# Side-chain changes in a minibinder against a HicB family antitoxin

The target was a type II toxin-antitoxin system HicB family antitoxin from Labrys, possibly a single domain of it.

Target sequence: MTHYVALIAGQNGAYDVVFPDCPGCVAHGRTIDEAHRRASAELSRWLRDQDASHIIRPVARSQATLLANLDFADAVADGALMMSVGAGAMQDPAAHQPSMR

Starting minibinder: MEEQIKKALENVLKEKYEEVEAEIISVKESGEELVVKAKLTLKDGGVEITITSNELLDANVDQSGIEAQLRESFKKKGLLN

Every structure described here, and every gain, loss or lack of effect, was estimated by computation rather than measured.

## Step 1. K77Q

K77Q, in the binder's second helix, greatly reduced predicted binding relative to the starting design. The lysine had rested against the target's L81, a hydrophobic strand residue, and with glutamine the binder could not be placed reliably. Glutamine is shorter and uncharged, so either the reach or the charge of lysine may have mattered. The starting design remained the incumbent, the best design so far.

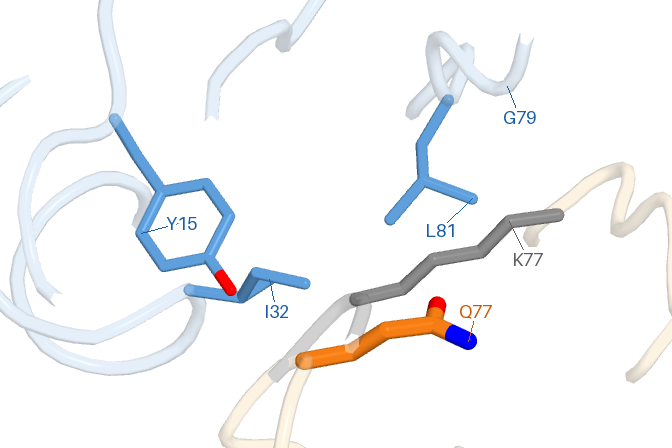
K77Q near the target's Y15, I32, G79 and L81, with the old side chain in gray, the new one in orange and target residues in blue. Dashes in these pictures mark polar contacts in a single prediction; some don't hold up in repeat predictions, and the text doesn't count them.

## Step 2. T52Q

T52Q, in the binder's third strand, ranked lower than the incumbent and was dropped. The threonine had hydrogen-bonded to the target's Q63 and touched L67, while its backbone paired with M82. The variant had no dependable binding geometry. Threonine suits strands and holds a hydroxyl and a methyl close to the backbone, a compact arrangement that the longer glutamine probably could not reproduce.

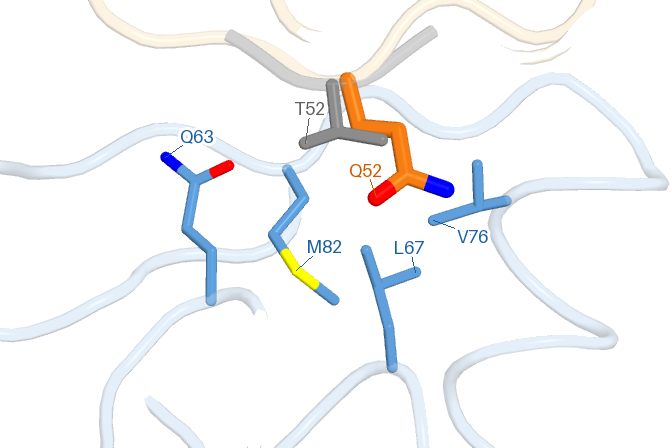
T52Q, overlaid on the incumbent's pose, beside the target's Q63, L67, V76 and M82.

## Step 3. I25P/K77Y

The pair I25P/K77Y was predicted to be strongly deleterious and was discarded. The binder's I25, in the first strand, had only grazed the target's L67, whereas K77 lay against L81. The variant's position on the target was uncertain. Proline removes a backbone hydrogen-bond donor and may have disturbed the binder's sheet, while tyrosine, like glutamine, lacks lysine's charge. The two effects could not be separated.

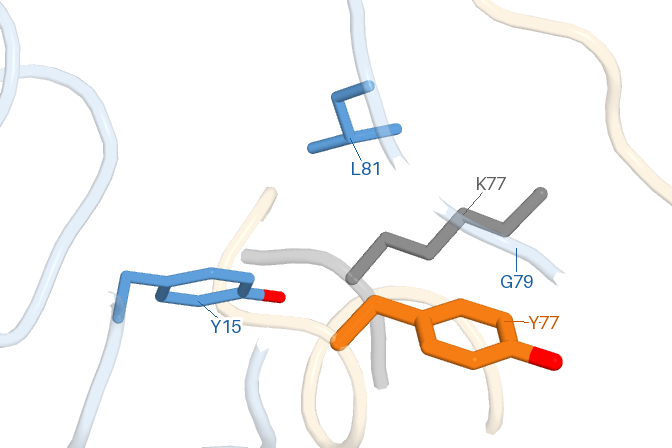
K77Y with the target's Y15, G79 and L81.

## Step 4. N54M/G78L

With N54M/G78L, the design was expected to be a much weaker binder, and the incumbent stood. N54, in the binder's third strand, had sat against the target's helical V76 and A77. G78, in the loop after the binder's second helix, had lightly brushed the target's Y15 and I32. No trustworthy complex emerged. Both replacements were larger and hydrophobic, and either could have crowded the interface.

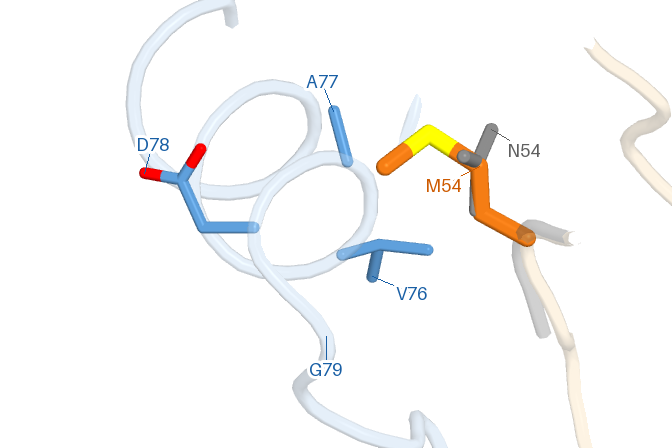
N54M, superimposed on the incumbent's pose, next to the target's V76, A77, D78 and G79.

## Step 5. T50I/N54V

T50I/N54V ranked far lower and was not kept. The backbone of the binder's T50 had hydrogen-bonded to the target's Q63 and paired with S84, and N54 had met V76 and A77. The variant could not be positioned with confidence. Isoleucine and valine both favor strands, so the loss of polar side chains was a likelier cause than strand propensity, although neither change was tested alone.

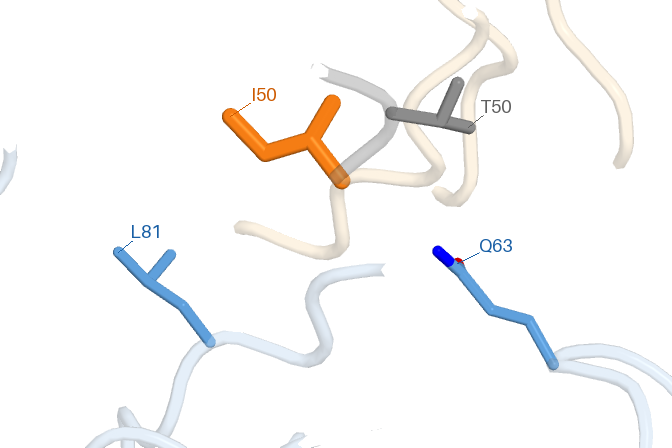
T50I, overlaid on the incumbent's pose, with the target's Q63 and L81.

## Step 6. I49Y

Predicted binding was greatly improved by I49Y, in the binder's third strand, and this design became the incumbent. Isoleucine had packed against the target's H36 and M83. Tyrosine preserved that packing and added a hydrogen bond to the target's D33, which lies on the same helix as H36. The site seemed to suit a residue of dual character, with an aromatic ring to cover the histidine and methionine and a hydroxyl to reach the carboxylate.

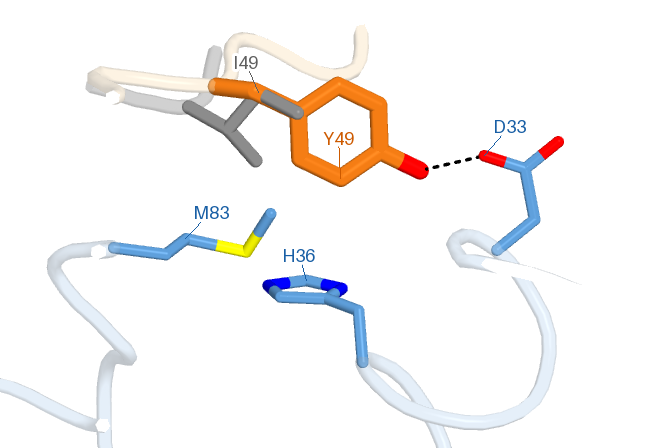
I49Y among the target's D33, H36 and M83.

## Step 7. Y49D/K75E

Y49D/K75E was expected to give a far weaker binder than the new incumbent and was rejected. The binder's Y49 had engaged the target's D33, H36 and M83, while K75, in the second helix, had only skimmed Y15. No reliable placement was found. Aspartate offers little packing surface and would bring negative charge toward D33, a plausible cause of the loss, though the charge reversal at position 75 may have contributed.

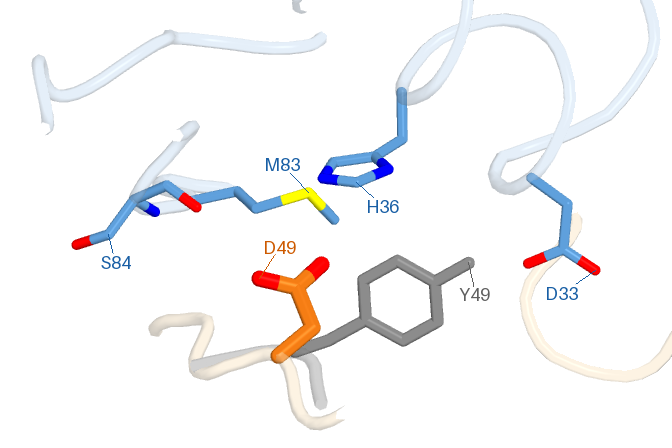
Y49D, laid onto the incumbent's pose, near the target's D33, H36, M83 and S84.

## Step 8. K76L/L79G

Predicted binding fell sharply with K76L/L79G, and neither change was retained. In the incumbent, the binder's K76, in the second helix, hydrogen-bonded through its backbone to the target's N12 and Y15, and the binder's loop residue L79 nestled against I32 and L81. The variant's binding mode was unresolved. Leucine could in principle make the same backbone bonds as lysine, whereas glycine cannot replace a hydrophobic side chain, so suspicion fell more on L79G, without proof.

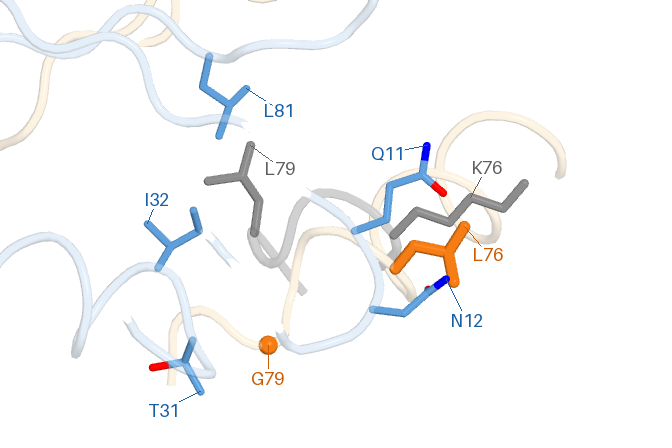
K76L/L79G, superimposed on the incumbent's pose, with the target's Q11, N12, T31, I32 and L81.

## Step 9. D44H/T50D

D44H/T50D was predicted to be beneficial, and both changes joined Y49 in a new incumbent. In the binder's second strand, D44 had made no lasting contact, and histidine just reached the target's D33. D50 kept the backbone bonds that threonine had made to the target's Q63 and S84. These contacts did little to explain the gain. Removing an acid near D33 may have eased repulsion, or aspartate may have suited position 50, but neither change could be credited alone.

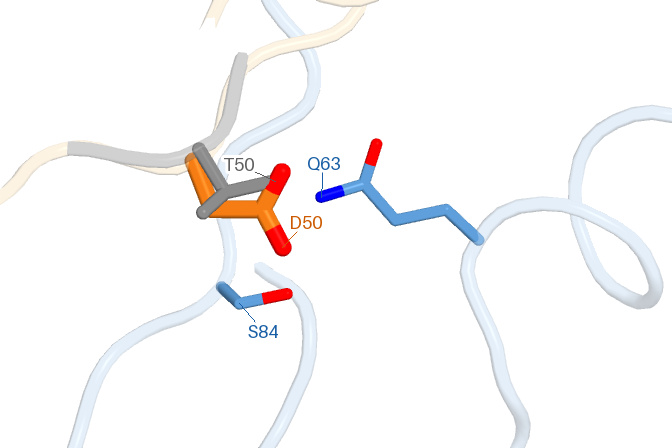
T50D beside the target's Q63 and S84.

## Step 10. K43R/K77Q

The design carrying K43R/K77Q ranked far below the incumbent and was set aside. Position 43, in the binder's second strand, had no persistent target contact as either lysine or arginine. The binder's K77 had lain across the target's G79 and L81, and glutamine still touched L81 while hydrogen-bonding to the G79 backbone. The new bond evidently did not offset whatever the pair of changes had cost.

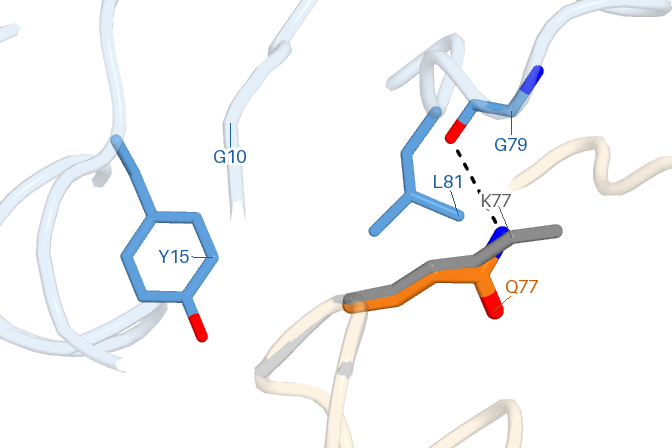
K77Q with the target's G10, Y15, G79 and L81.

## Step 11. S64E/K77Q

S64E/K77Q caused a large reduction in predicted binding and was not adopted. Neither serine nor glutamate at position 64, in the binder's second helix, engaged the target consistently. The binder's Q77 again met the target's L81 and bonded to the backbone of G79. A similar loss with a different accompanying change pointed toward the shared glutamine.

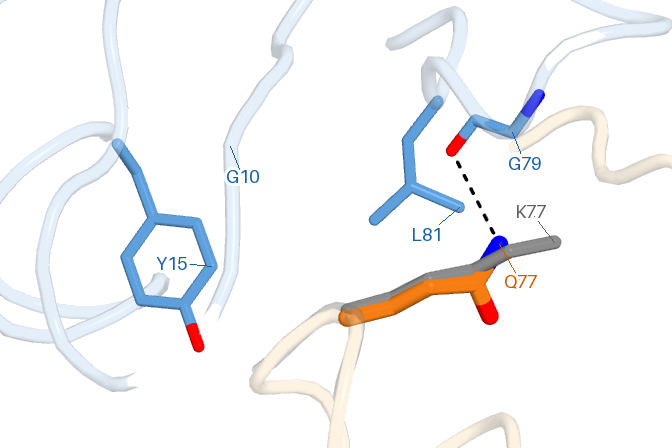
K77Q near the target's G10, Y15, G79 and L81.

## Step 12. Q69I/K77Q

A much weaker binder was expected from Q69I/K77Q, so the incumbent was kept. Q69, in the binder's second helix, had made no regular contact with the target, while K77 had covered the target's G79 and L81. This time the complex was too uncertain for new contacts to be assigned, and any separate effect of the isoleucine was unknown.

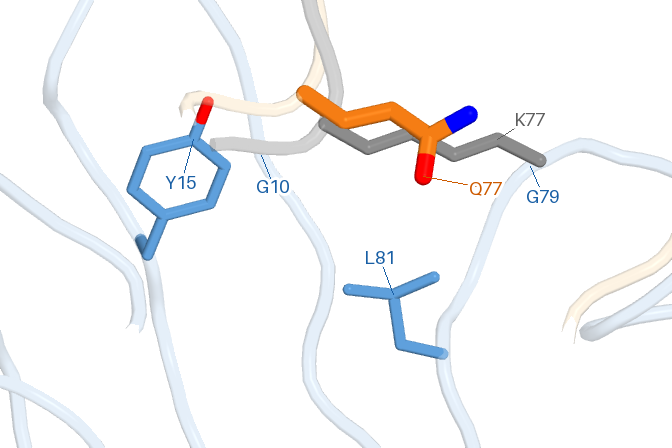
K77Q alongside the target's G10, Y15, G79 and L81.

## Step 13. K77Q

Made alone on the incumbent, K77Q was predicted to be strongly deleterious and was discarded. Glutamine kept the contact with the target's L81 and exchanged packing against G79 for a hydrogen bond to its backbone. This change was therefore sufficient for a large loss, as it had been in step 1. The contacts did not fully explain why, since no salt bridge was lost. Lysine's long, flexible chain may have covered the surface better, or its charge may have acted at longer range.

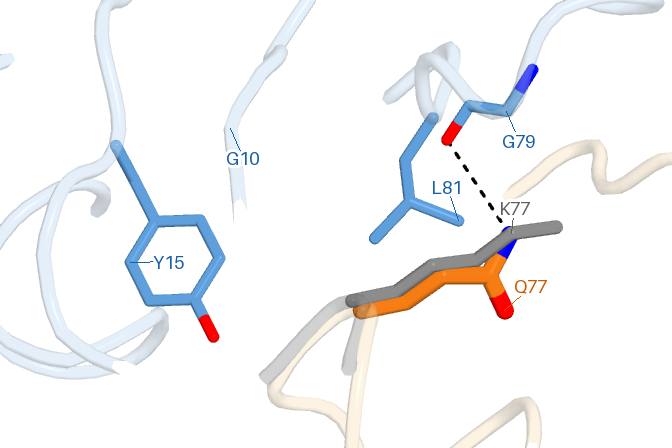
The single change K77Q and the target's G10, Y15, G79 and L81.

## Step 14. G78V

G78V, in the loop after the binder's second helix, ranked much lower and was rejected. Glycine had hydrogen-bonded through its backbone to the target's Y15. Valine instead pressed against Y15, T31 and I32, and the binder's Y49 also gained contact with I32, but the backbone pairing between the binder's K76 and the target's N12 disappeared. Extra packing thus came at the expense of backbone bonds. Glycine probably allowed a close approach or a turn that larger residues could not, which would also fit the result with leucine in step 4.

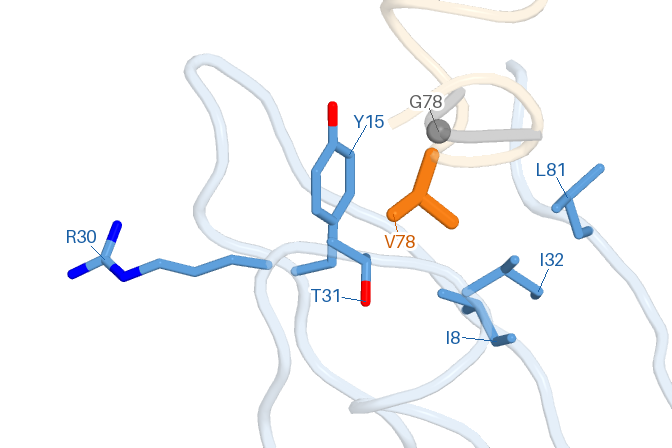
G78V among the target's I8, Y15, R30, T31, I32 and L81.

## Step 15. V20A/K77Q

With V20A/K77Q, predicted binding was greatly reduced, and the incumbent stayed. V20, in the binder's first strand, had not been a stable part of the interface, unlike K77 against the target's G79 and L81. The variant lacked a credible placement. Alanine might have loosened the binder's fold, but K77Q alone could account for the loss.

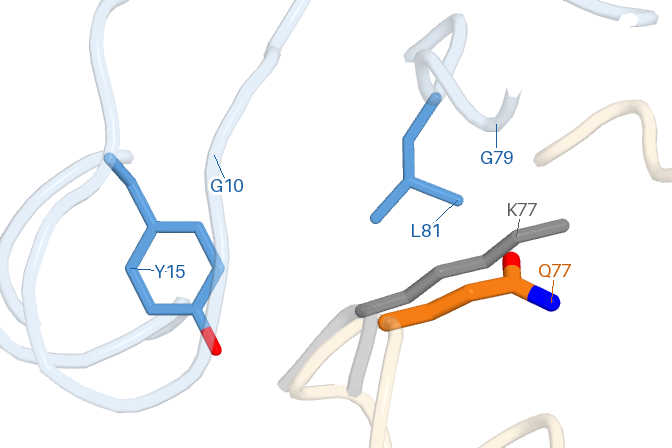
K77Q in the vicinity of the target's G10, Y15, G79 and L81.

## Step 16. S30E/K77Q

S30E/K77Q ranked well below the incumbent, by a large margin, and was not carried forward. Position 30, in the binder's first strand, formed no lasting target contact before or after. The binder's Q77 showed its familiar bond to the backbone of the target's G79 and its contact with L81. The added glutamate did not make up for the missing lysine.

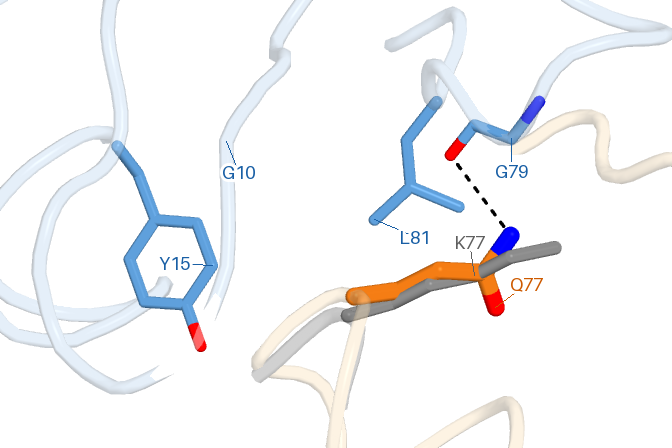
K77Q shown against the target's G10, Y15, G79 and L81.

## Step 17. S53F

S53F, in the binder's third strand, was expected to give a weaker binder and was dropped. Serine had made only glancing contact with the target's V76 and L81, and phenylalanine did no more despite its size. The contacts left the decline unexplained, though the ring may have been awkward to accommodate between the interface residues T52 and N54.

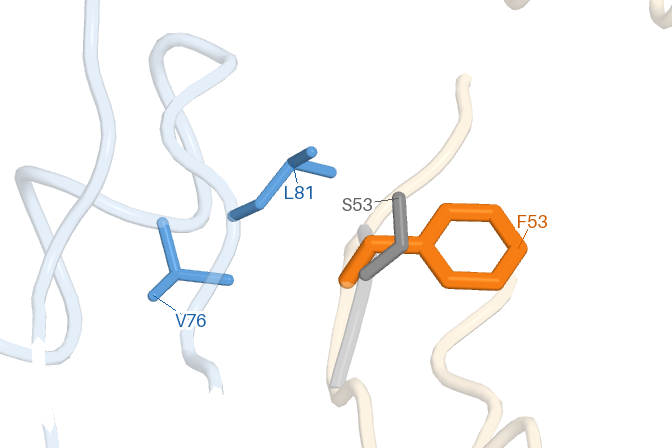
S53F next to the target's V76 and L81.

## The resulting design and the target's preferences

The best design was that of step 9, carrying D44H/I49Y/T50D. It ranked far higher than the starting design, and its interface was predicted with confidence.

Final minibinder: MEEQIKKALENVLKEKYEEVEAEIISVKESGEELVVKAKLTLKHGGVEYDITSNELLDANVDQSGIEAQLRESFKKKGLLN

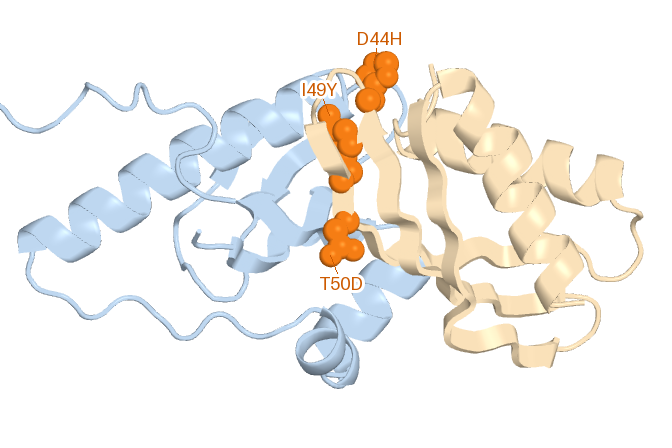
The whole final complex, with the target in pale blue, the binder in pale orange and the side chains that differ from the start as orange spheres.

The predictions favored a binder whose third strand paired with the target's M82 and S84 through the backbones of T52 and D50. Along that strand, hydrophobic I51 covered the target's L81 and M83, compact T52 served Q63 and L67, and N54 met V76 and A77. The clearest gain came from tyrosine at position 49, which combined packing on the target's H36 and M83 with a hydrogen bond to D33. The binder's K16 formed a salt bridge with the same aspartate. H44 and D50 were supported only as a pair.

At the end of the binder's second helix, the predictions favored lysine at 77 over the target's G79 and L81, glycine at 78, and probably a hydrophobic residue at 79 against L81. This arrangement preserved the backbone bonds from the binder's K76 to the target's N12 and Y15, and from the binder's G78 to Y15.

The changes to avoid, according to the predictions, were glutamine at 77 or 52, valine at 78 and phenylalanine at 53. An acid at 49 and hydrophobic residues at 50 or 54 were also disfavored, though only in combination with other changes. Neither a new hydrogen bond nor added packing was enough to improve predicted binding when it displaced an existing interaction.